The starting design was a nanobody (VHH) modelled against archaeal glucosamine 6-phosphate synthetase. Residues are numbered sequentially along each chain, not by an antibody scheme. All structures and binding outcomes were computed, and none was measured.

Target sequence: MKTLAITNTIGSTITRETDDGLFVKAGPEIGVAATKTFVSQVTTLVLFATHLAQTRETISPEVAADILANLQQLPSAVQTVLDKESRLKRLAAEYADSDAFFFIGRGSATPVALESALKLKEISYAHAEGFAAGELKHGPLALVTSETPVIAFLTAFSSQQDTRNSVKEVEARGAPVIGMVTEDNDALFCTHQIEIPALGRLEPLVANVATQLFAYHVADALGRPIDKPRNLAKSVTVE

Starting design: EVQLVESGGGLVQAGGSLRLSCVASGIIIGNDRMAWYRQPPGNERDWVATIRADRTRYADSVKGRFTVSRDNAKNTLYLQMNSLEPEDTATYYCWDRSRRIWGQGTLVTVSS

A model of the two together, with the target as the first chain:
Amino acid sequence: MKTLAITNTIGSTITRETDDGLFVKAGPEIGVAATKTFVSQVTTLVLFATHLAQTRETISPEVAADILANLQQLPSAVQTVLDKESRLKRLAAEYADSDAFFFIGRGSATPVALESALKLKEISYAHAEGFAAGELKHGPLALVTSETPVIAFLTAFSSQQDTRNSVKEVEARGAPVIGMVTEDNDALFCTHQIEIPALGRLEPLVANVATQLFAYHVADALGRPIDKPRNLAKSVTVE
Amino acid sequence: EVQLVESGGGLVQAGGSLRLSCVASGIIIGNDRMAWYRQPPGNERDWVATIRADRTRYADSVKGRFTVSRDNAKNTLYLQMNSLEPEDTATYYCWDRSRRIWGQGTLVTVSS
């Protein structure tokens, strides 16, 4: 699973480089310039990782071709998610005063779930935790109530069944579920769905844009100071 | 049987007012987090207002015009809707988030 490990590394690195500077600095105006920087950095890292995996013969030519084709669609996929900001703002306002937020994902989506929870905690001061989807059964389910929304990454096709099972379990405990989903109807158990364009192995990175917007708007709804990236040239508050 | 029953919907002219009621039976709503949602014709269900204990929150589109409240003695949730606009036309649903129970809905039509 060299491609999965590379994707996890890229997701963590990109999130760290851009978490406070890109999304907090941009906010609702995470527009063309900030999006271009994010897309360029992801593209460079994915190209490097794909080349390394091909050299080590850990992925097939067909897998490499799929990754490269998906990279060409990355800018439009990110823009599609940014265009959903009004919906993410309304969801954030609806759930802003919840007792805790849980983020779950499987495989390559697990690091994105962890980073998304950390960002929400950092900028909103809310209780937020990320888990691998399978880890919920080992204790955290006791914390799940109707006051603990669960954000589920249902984007990586290889991990959807395990995450789907965890969604059913948290839903049975009464939690609202906000699913980051492809145009697949496998996420019918979600209370809310945010559609993520199909982008294969890159989908968790695109879904991370949605969770960063969600975190920004939770913090805004709670009245937190969200305009604090060092050296921000533009306002972080726009429509 | 456990159920939430909305009432008070109807036809009203723009600028008018309506008061919706949601009567719970088979449960005691107490301090449950209760909410109002609405579904405009041909659109998805949207959050309108939430009450949790004595705290209320409102969607931006209704803030200042709508007020959610409850009367625990009557086991009833209310939505007072003032300064109604045609865009407020929707089926309004009561939701008990703590128990995950929806009401059946009551239709509100606001004419110009």

The nanobody sat across a target helix and nearby acidic loops. Arg33 in CDR1 and Arg52 and Arg57 in CDR2 formed salt bridges among target Asp97, Asp99 and Glu147. In CDR3, Arg97 engaged target Tyr95, Ser98, Ser146 and Glu147, while Arg100 reached target Glu171 and Gly174. From the framework, Tyr37 and Trp47 met the helix at target Ala93 and Glu94, and Glu44 paired with target Arg87. All mutations below were in the binder.

## Mutant 1

Arg97Lys, in CDR3, was predicted to bind worse than the starting design. Arginine had bridged to target Glu147, hydrogen-bonded to target Ser98 and Ser146, and rested on target Tyr95. Lysine only lay against target Glu147, and binder Arg52 also lost that partner. Positive charge alone was apparently insufficient here.

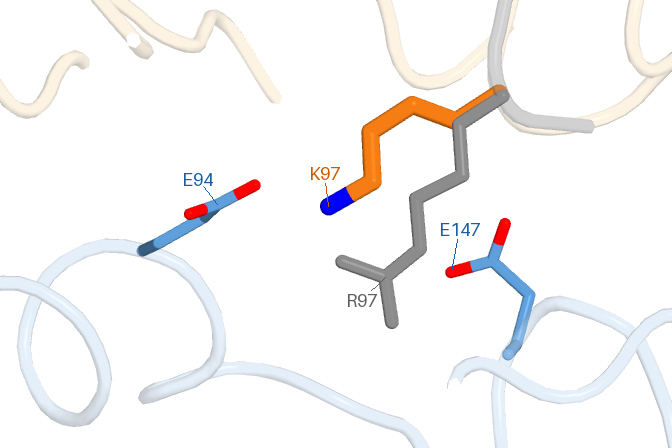
Arg97Lys near target Glu94 and Glu147, with the old binder overlaid on the new pose, the old side chain gray, the new one orange and target residues blue. In every panel, a dashed line is a polar contact in that particular model; the text goes by what most predictions agree on, which may be fewer bonds.

## Mutant 2

For Arg55Ala, in CDR2, the predicted effect was positive. Arginine had only grazed target Asp97, and alanine made no lasting contact, so the contacts did not explain the gain. This became the working design.

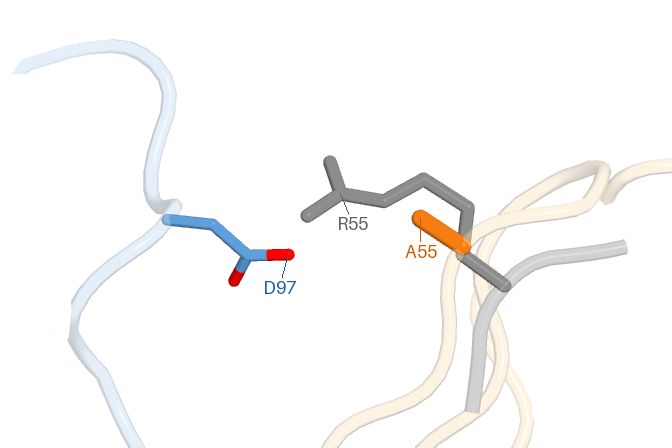
Arg55Ala beside target Asp97.

## Mutant 3

Arg52Lys, Ala55Arg and Arg57Tyr, all in CDR2, were together predicted to improve binding. Lys52 kept the salt bridge to target Asp99 and the hydrogen bond to the target Asp97 backbone, but not the bridge to target Glu147. Tyr57 gave up arginine's bonds to the helix backbone, hydrogen-bonded to target Asp97 and lay against target Leu222. The restored Arg55 now supplied a salt bridge to target Asp97.

Elsewhere, binder Asp46 paired with target Arg90, and binder Ser98 bonded to target Ser146 and Glu147. No single mutation could be credited, and all three were carried forward.

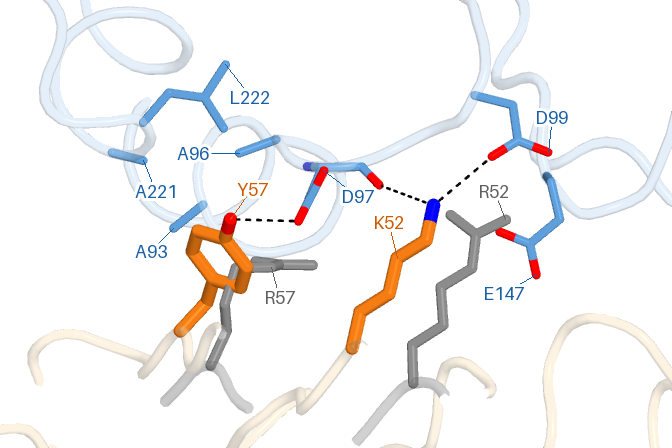
Arg57Tyr and Arg52Lys with target Ala93, Asp97, Asp99, Glu147 and Leu222.

## Mutant 4

Combining Arg33His, Tyr57Trp and Arg100Lys had a strongly negative predicted effect, and no reliable pose emerged. Arg33 had bridged to target Glu147, Tyr57 had bonded to target Asp97, and Arg100 had rested on target Ser146 and Gly174. Histidine is shorter than arginine and mostly uncharged, which may have cost the salt bridge, but the three effects were inseparable.

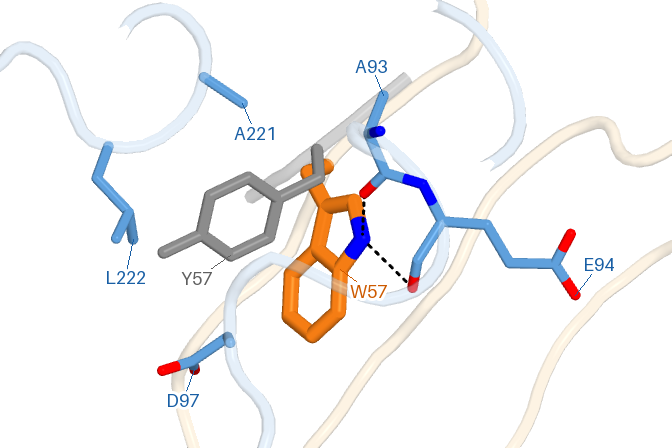
Tyr57Trp near target Ala93, Glu94, Asp97 and Leu222.

## Mutant 5

Arg100Asn, in CDR3, was predicted to bind worse than the working design. Asparagine still touched target Ser146 but no longer reached target Gly174. The salt bridges from binder Lys52 to target Asp99 and binder Arg97 to target Glu147 also disappeared, suggesting that the long side chain helped seat the wider interface.

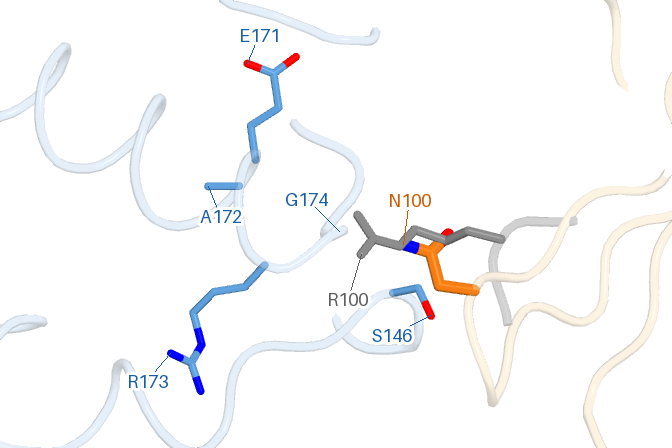
Arg100Asn with target Ser146, Glu171 and Gly174.

## Mutant 6

With Arg97Asn, predicted binding improved. Arginine's salt bridge to target Glu147 and its contacts with target Tyr95 and Ser98 were lost. Asparagine instead hydrogen-bonded to target Glu147 and to both the side chain and backbone of target Ser146. Binder Ser98 lost its bonds to this loop, but binder Lys52 gained a bridge to target Glu147.

A compact amide, able to donate and accept hydrogen bonds, seemed to suit the loop better than either long cation. Asn97 joined the working design.

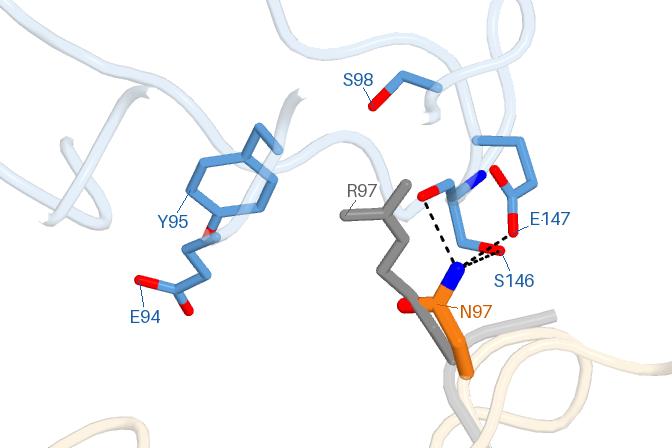
Arg97Asn with target Tyr95, Ser98, Ser146 and Glu147.

## Mutant 7

Arg100Asn, now in the Asn97 background, was predicted to bind far worse. Arginine's only steady contact had been with target Gly174, yet the mutant could not be placed with confidence. So modest a contact did not fully explain the loss, although arginine's reach or charge may have steadied the pose.

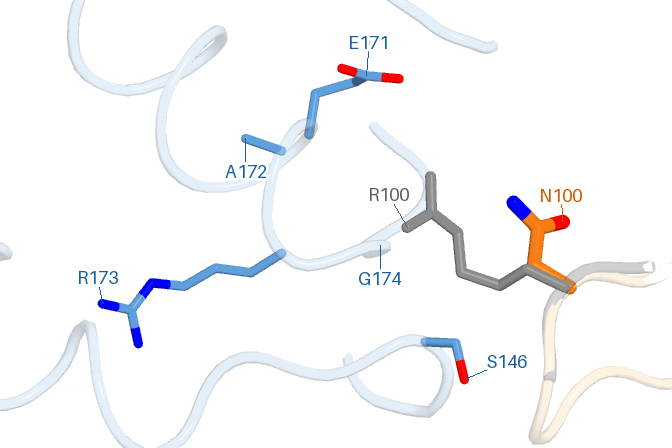
Arg100Asn overlaid on the earlier pose, near target Ser146, Glu171 and Gly174.

## Mutant 8

The predicted effect of Lys52Tyr was strongly negative, and the pose became uncertain. Lysine had bridged target Asp99 and Glu147 while bonding to the target Asp97 backbone. A neutral, rigid ring cannot form those salt bridges. Since arginine had also served here, the position probably needed a flexible cation.

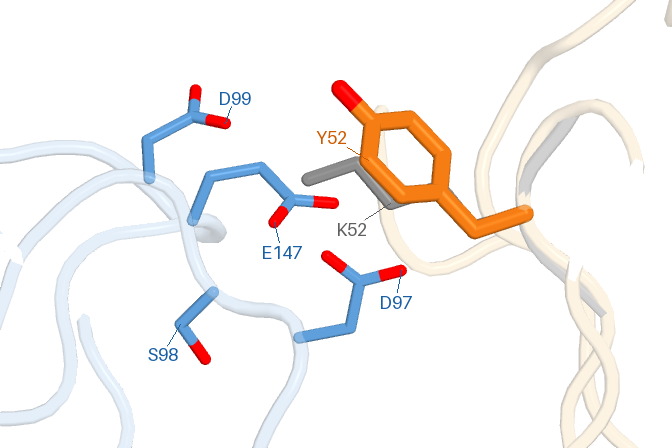
Lys52Tyr overlaid on the earlier pose, with target Asp97, Asp99 and Glu147.

## Mutant 9

A mutant carrying Thr50His, Tyr57Val and Tyr58Phe in CDR2 was predicted to bind better. Thr50 had only brushed target Glu94, whereas histidine lay against it and hydrogen-bonded to target Asp97. Val57 lost tyrosine's bond to that same aspartate and made only slight contact. Phe58 had no steady partner, where tyrosine had skimmed target Ala93.

Binder Arg33 regained a salt bridge to target Asp97, while binder Asp46 lost its bridge to target Arg90. The hydrogen bond to the aspartate had in effect moved from binder position 57 to 50. All three mutations were kept.

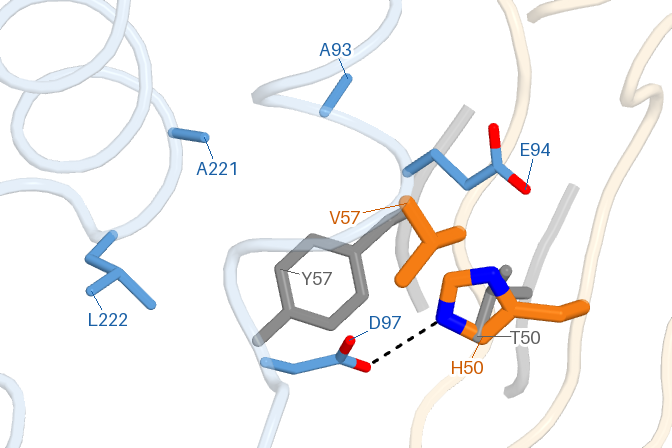
Tyr57Val and Thr50His with target Ala93, Glu94 and Asp97.

## Mutant 10

Arg55Pro, Ser98Arg and Arg100Lys together made predicted binding much worse, leaving no dependable pose. Binder Arg55 and Ser98 had only grazed target Asp97 and Ser146, respectively, and Arg100 had rested on target Gly174. Proline might have distorted CDR2, or the other mutations disturbed CDR3.

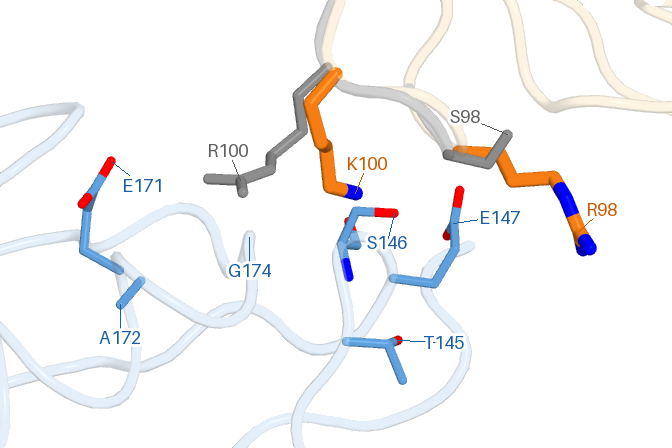
Arg100Lys and Ser98Arg overlaid on the earlier pose, near target Ser146, Glu147 and Gly174.

## Mutant 11

The reversion His50Thr was predicted to bind far worse and gave no trustworthy pose. It removed the ring that lay on target Glu94 and bonded to target Asp97. Threonine had been tolerated while Arg57 or Tyr57 engaged that aspartate, so His50 had probably become necessary once valine occupied position 57.

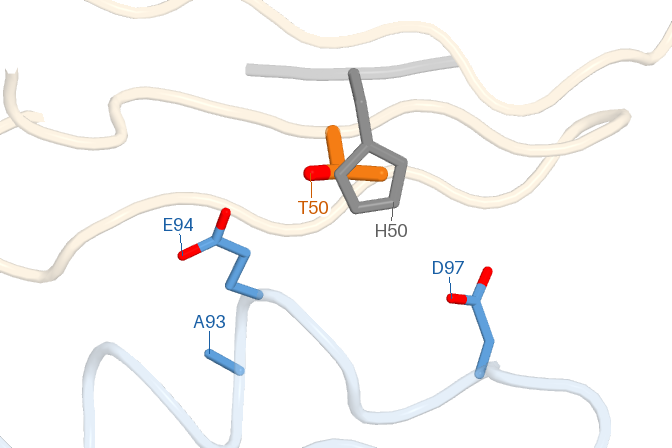
His50Thr with target Ala93, Glu94 and Asp97.

## Mutant 12

For Asn97Gln, Ser98Asp and Arg100Lys, all in CDR3, the predicted effect was strongly negative. The complex could not be modelled confidently. Glutamine's extra methylene may have displaced the amide from target Ser146 and Glu147, and the new aspartate may have been repelled by this acidic surface. Neither was tested apart from the change at position 100.

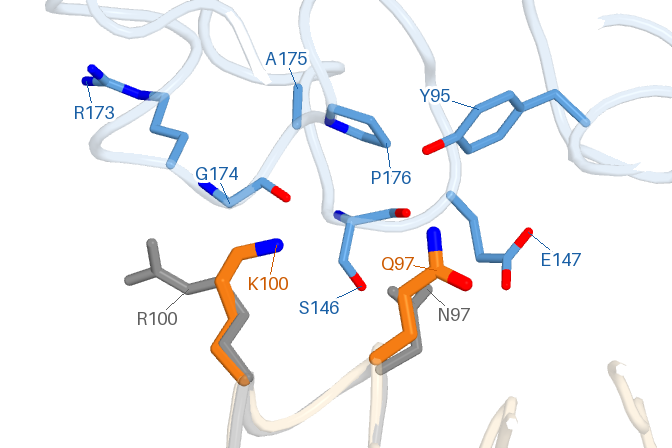
Asn97Gln and Arg100Lys overlaid on the earlier pose, near target Ser146, Glu147 and Gly174.

## Mutant 13

Arg33Asp, Asn97Thr and Ser98Val were jointly predicted to weaken binding greatly, with no credible pose. Arg33 had bridged target Asp97 and Glu147, so an aspartate between them would be expected to meet repulsion. Threonine also lacked the amide that had engaged target Ser146, and either loss could have contributed.

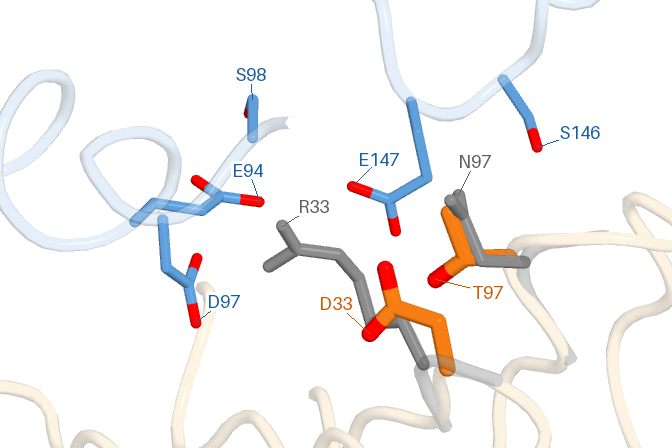
Arg33Asp and Asn97Thr overlaid on the earlier pose, with target Glu94, Asp97, Ser146 and Glu147.

## Mutant 14

With Arg33Asn, Lys52Ser and Val57Ala, predicted binding fell sharply and the placement was unreliable. Short neutral residues replaced both cations that had paired with target Asp97, Asp99 and Glu147. This seemed a likelier cause than trimming the lightly engaged valine.

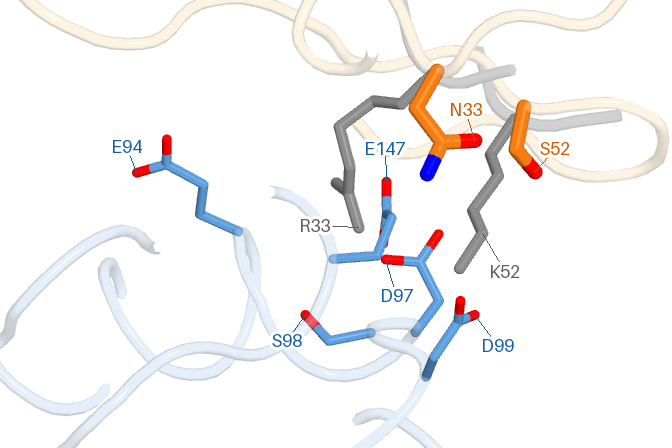
Arg33Asn and Lys52Ser overlaid on the earlier pose, with target Asp97, Asp99 and Glu147.

## Mutant 15

The combination of Arg33Lys, Arg55Tyr and Val57Asp was predicted to bind much worse and had no well-defined pose. Lysine retained the charge but lacked the broad guanidinium that had linked target Glu94, Asp97 and Glu147. The other mutations replaced a cation and added an anion beside target Asp97, so lysine alone could not be blamed.

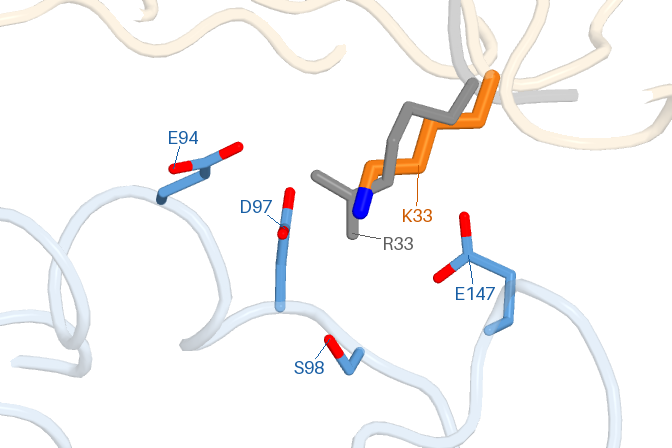
Arg33Lys overlaid on the earlier pose, with target Glu94, Asp97 and Glu147.

## Mutant 16

Arg33Ser, Ser98Ala and Arg100Lys had a large negative predicted effect, again without a reliable pose. Serine could not replace the salt bridges of Arg33, a plausible cause. The accompanying changes beside target Ser146 and Gly174 may also have mattered.

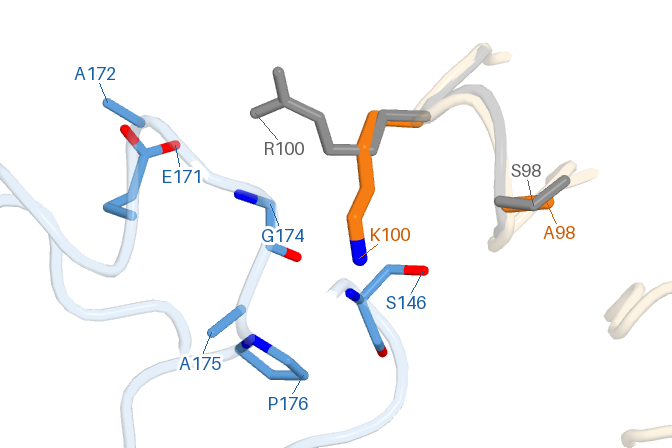
Arg100Lys and Ser98Ala overlaid on the earlier pose, near target Ser146, Glu171 and Gly174.

## Mutant 17

Val57Ile, Asn97Leu and Arg100Lys together were predicted to bind far worse. Isoleucine made fuller contact with target Ala93 and Asp97, and lysine still reached target Gly174. Leucine touched target Ser146 but made none of asparagine's hydrogen bonds to it or to target Glu147. Losing these polar contacts was the likeliest explanation, though it was not isolated.

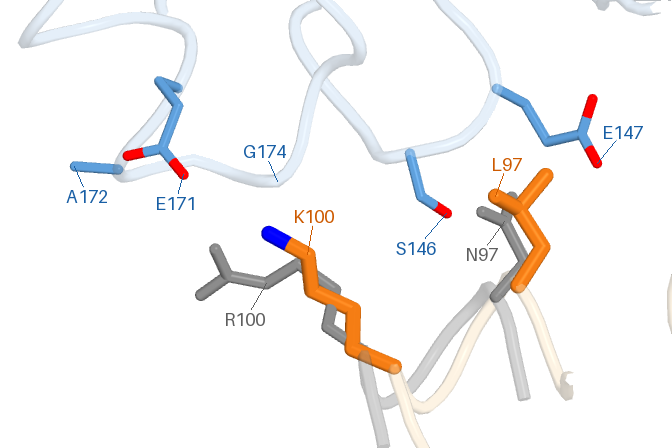
Asn97Leu and Arg100Lys with target Ser146, Glu147 and Gly174.

## Final design

Mutant 9 was the best overall, with a confidently modelled interface and far better predicted binding than the start. Its net mutations were Thr50His, Arg52Lys, Arg57Val, Tyr58Phe and Arg97Asn.

Final sequence: EVQLVESGGGLVQAGGSLRLSCVASGIIIGNDRMAWYRQPPGNERDWVAHIKADRTVFADSVKGRFTVSRDNAKNTLYLQMNSLEPEDTATYYCWDNSRRIWGQGTLVTVSS

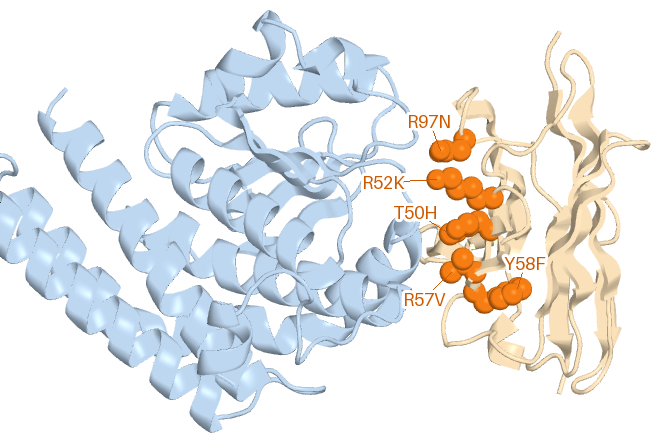
The final complex, with the target pale blue, the binder pale orange and side chains differing from the start as orange spheres.

## What the predictions favored

The predictions favored long cations at binder positions 33 and 52, here arginine and lysine, facing target Asp97, Asp99 and Glu147. They favored a short amide at binder position 97 for target Ser146 and Glu147, His50 to engage target Asp97 when position 57 was valine, and Arg100 against target Gly174. In the framework, Tyr37 and Trp47 held the helix at target Ala93 and Glu94, and Asp60 paired with target Lys89.

Single mutations argued against tyrosine at binder position 52, lysine at 97, asparagine at 100, and threonine at 50 alongside Val57. Replacing Arg33, introducing Lys100 or adding acidic residues also appeared best avoided, although each was tested only in combination.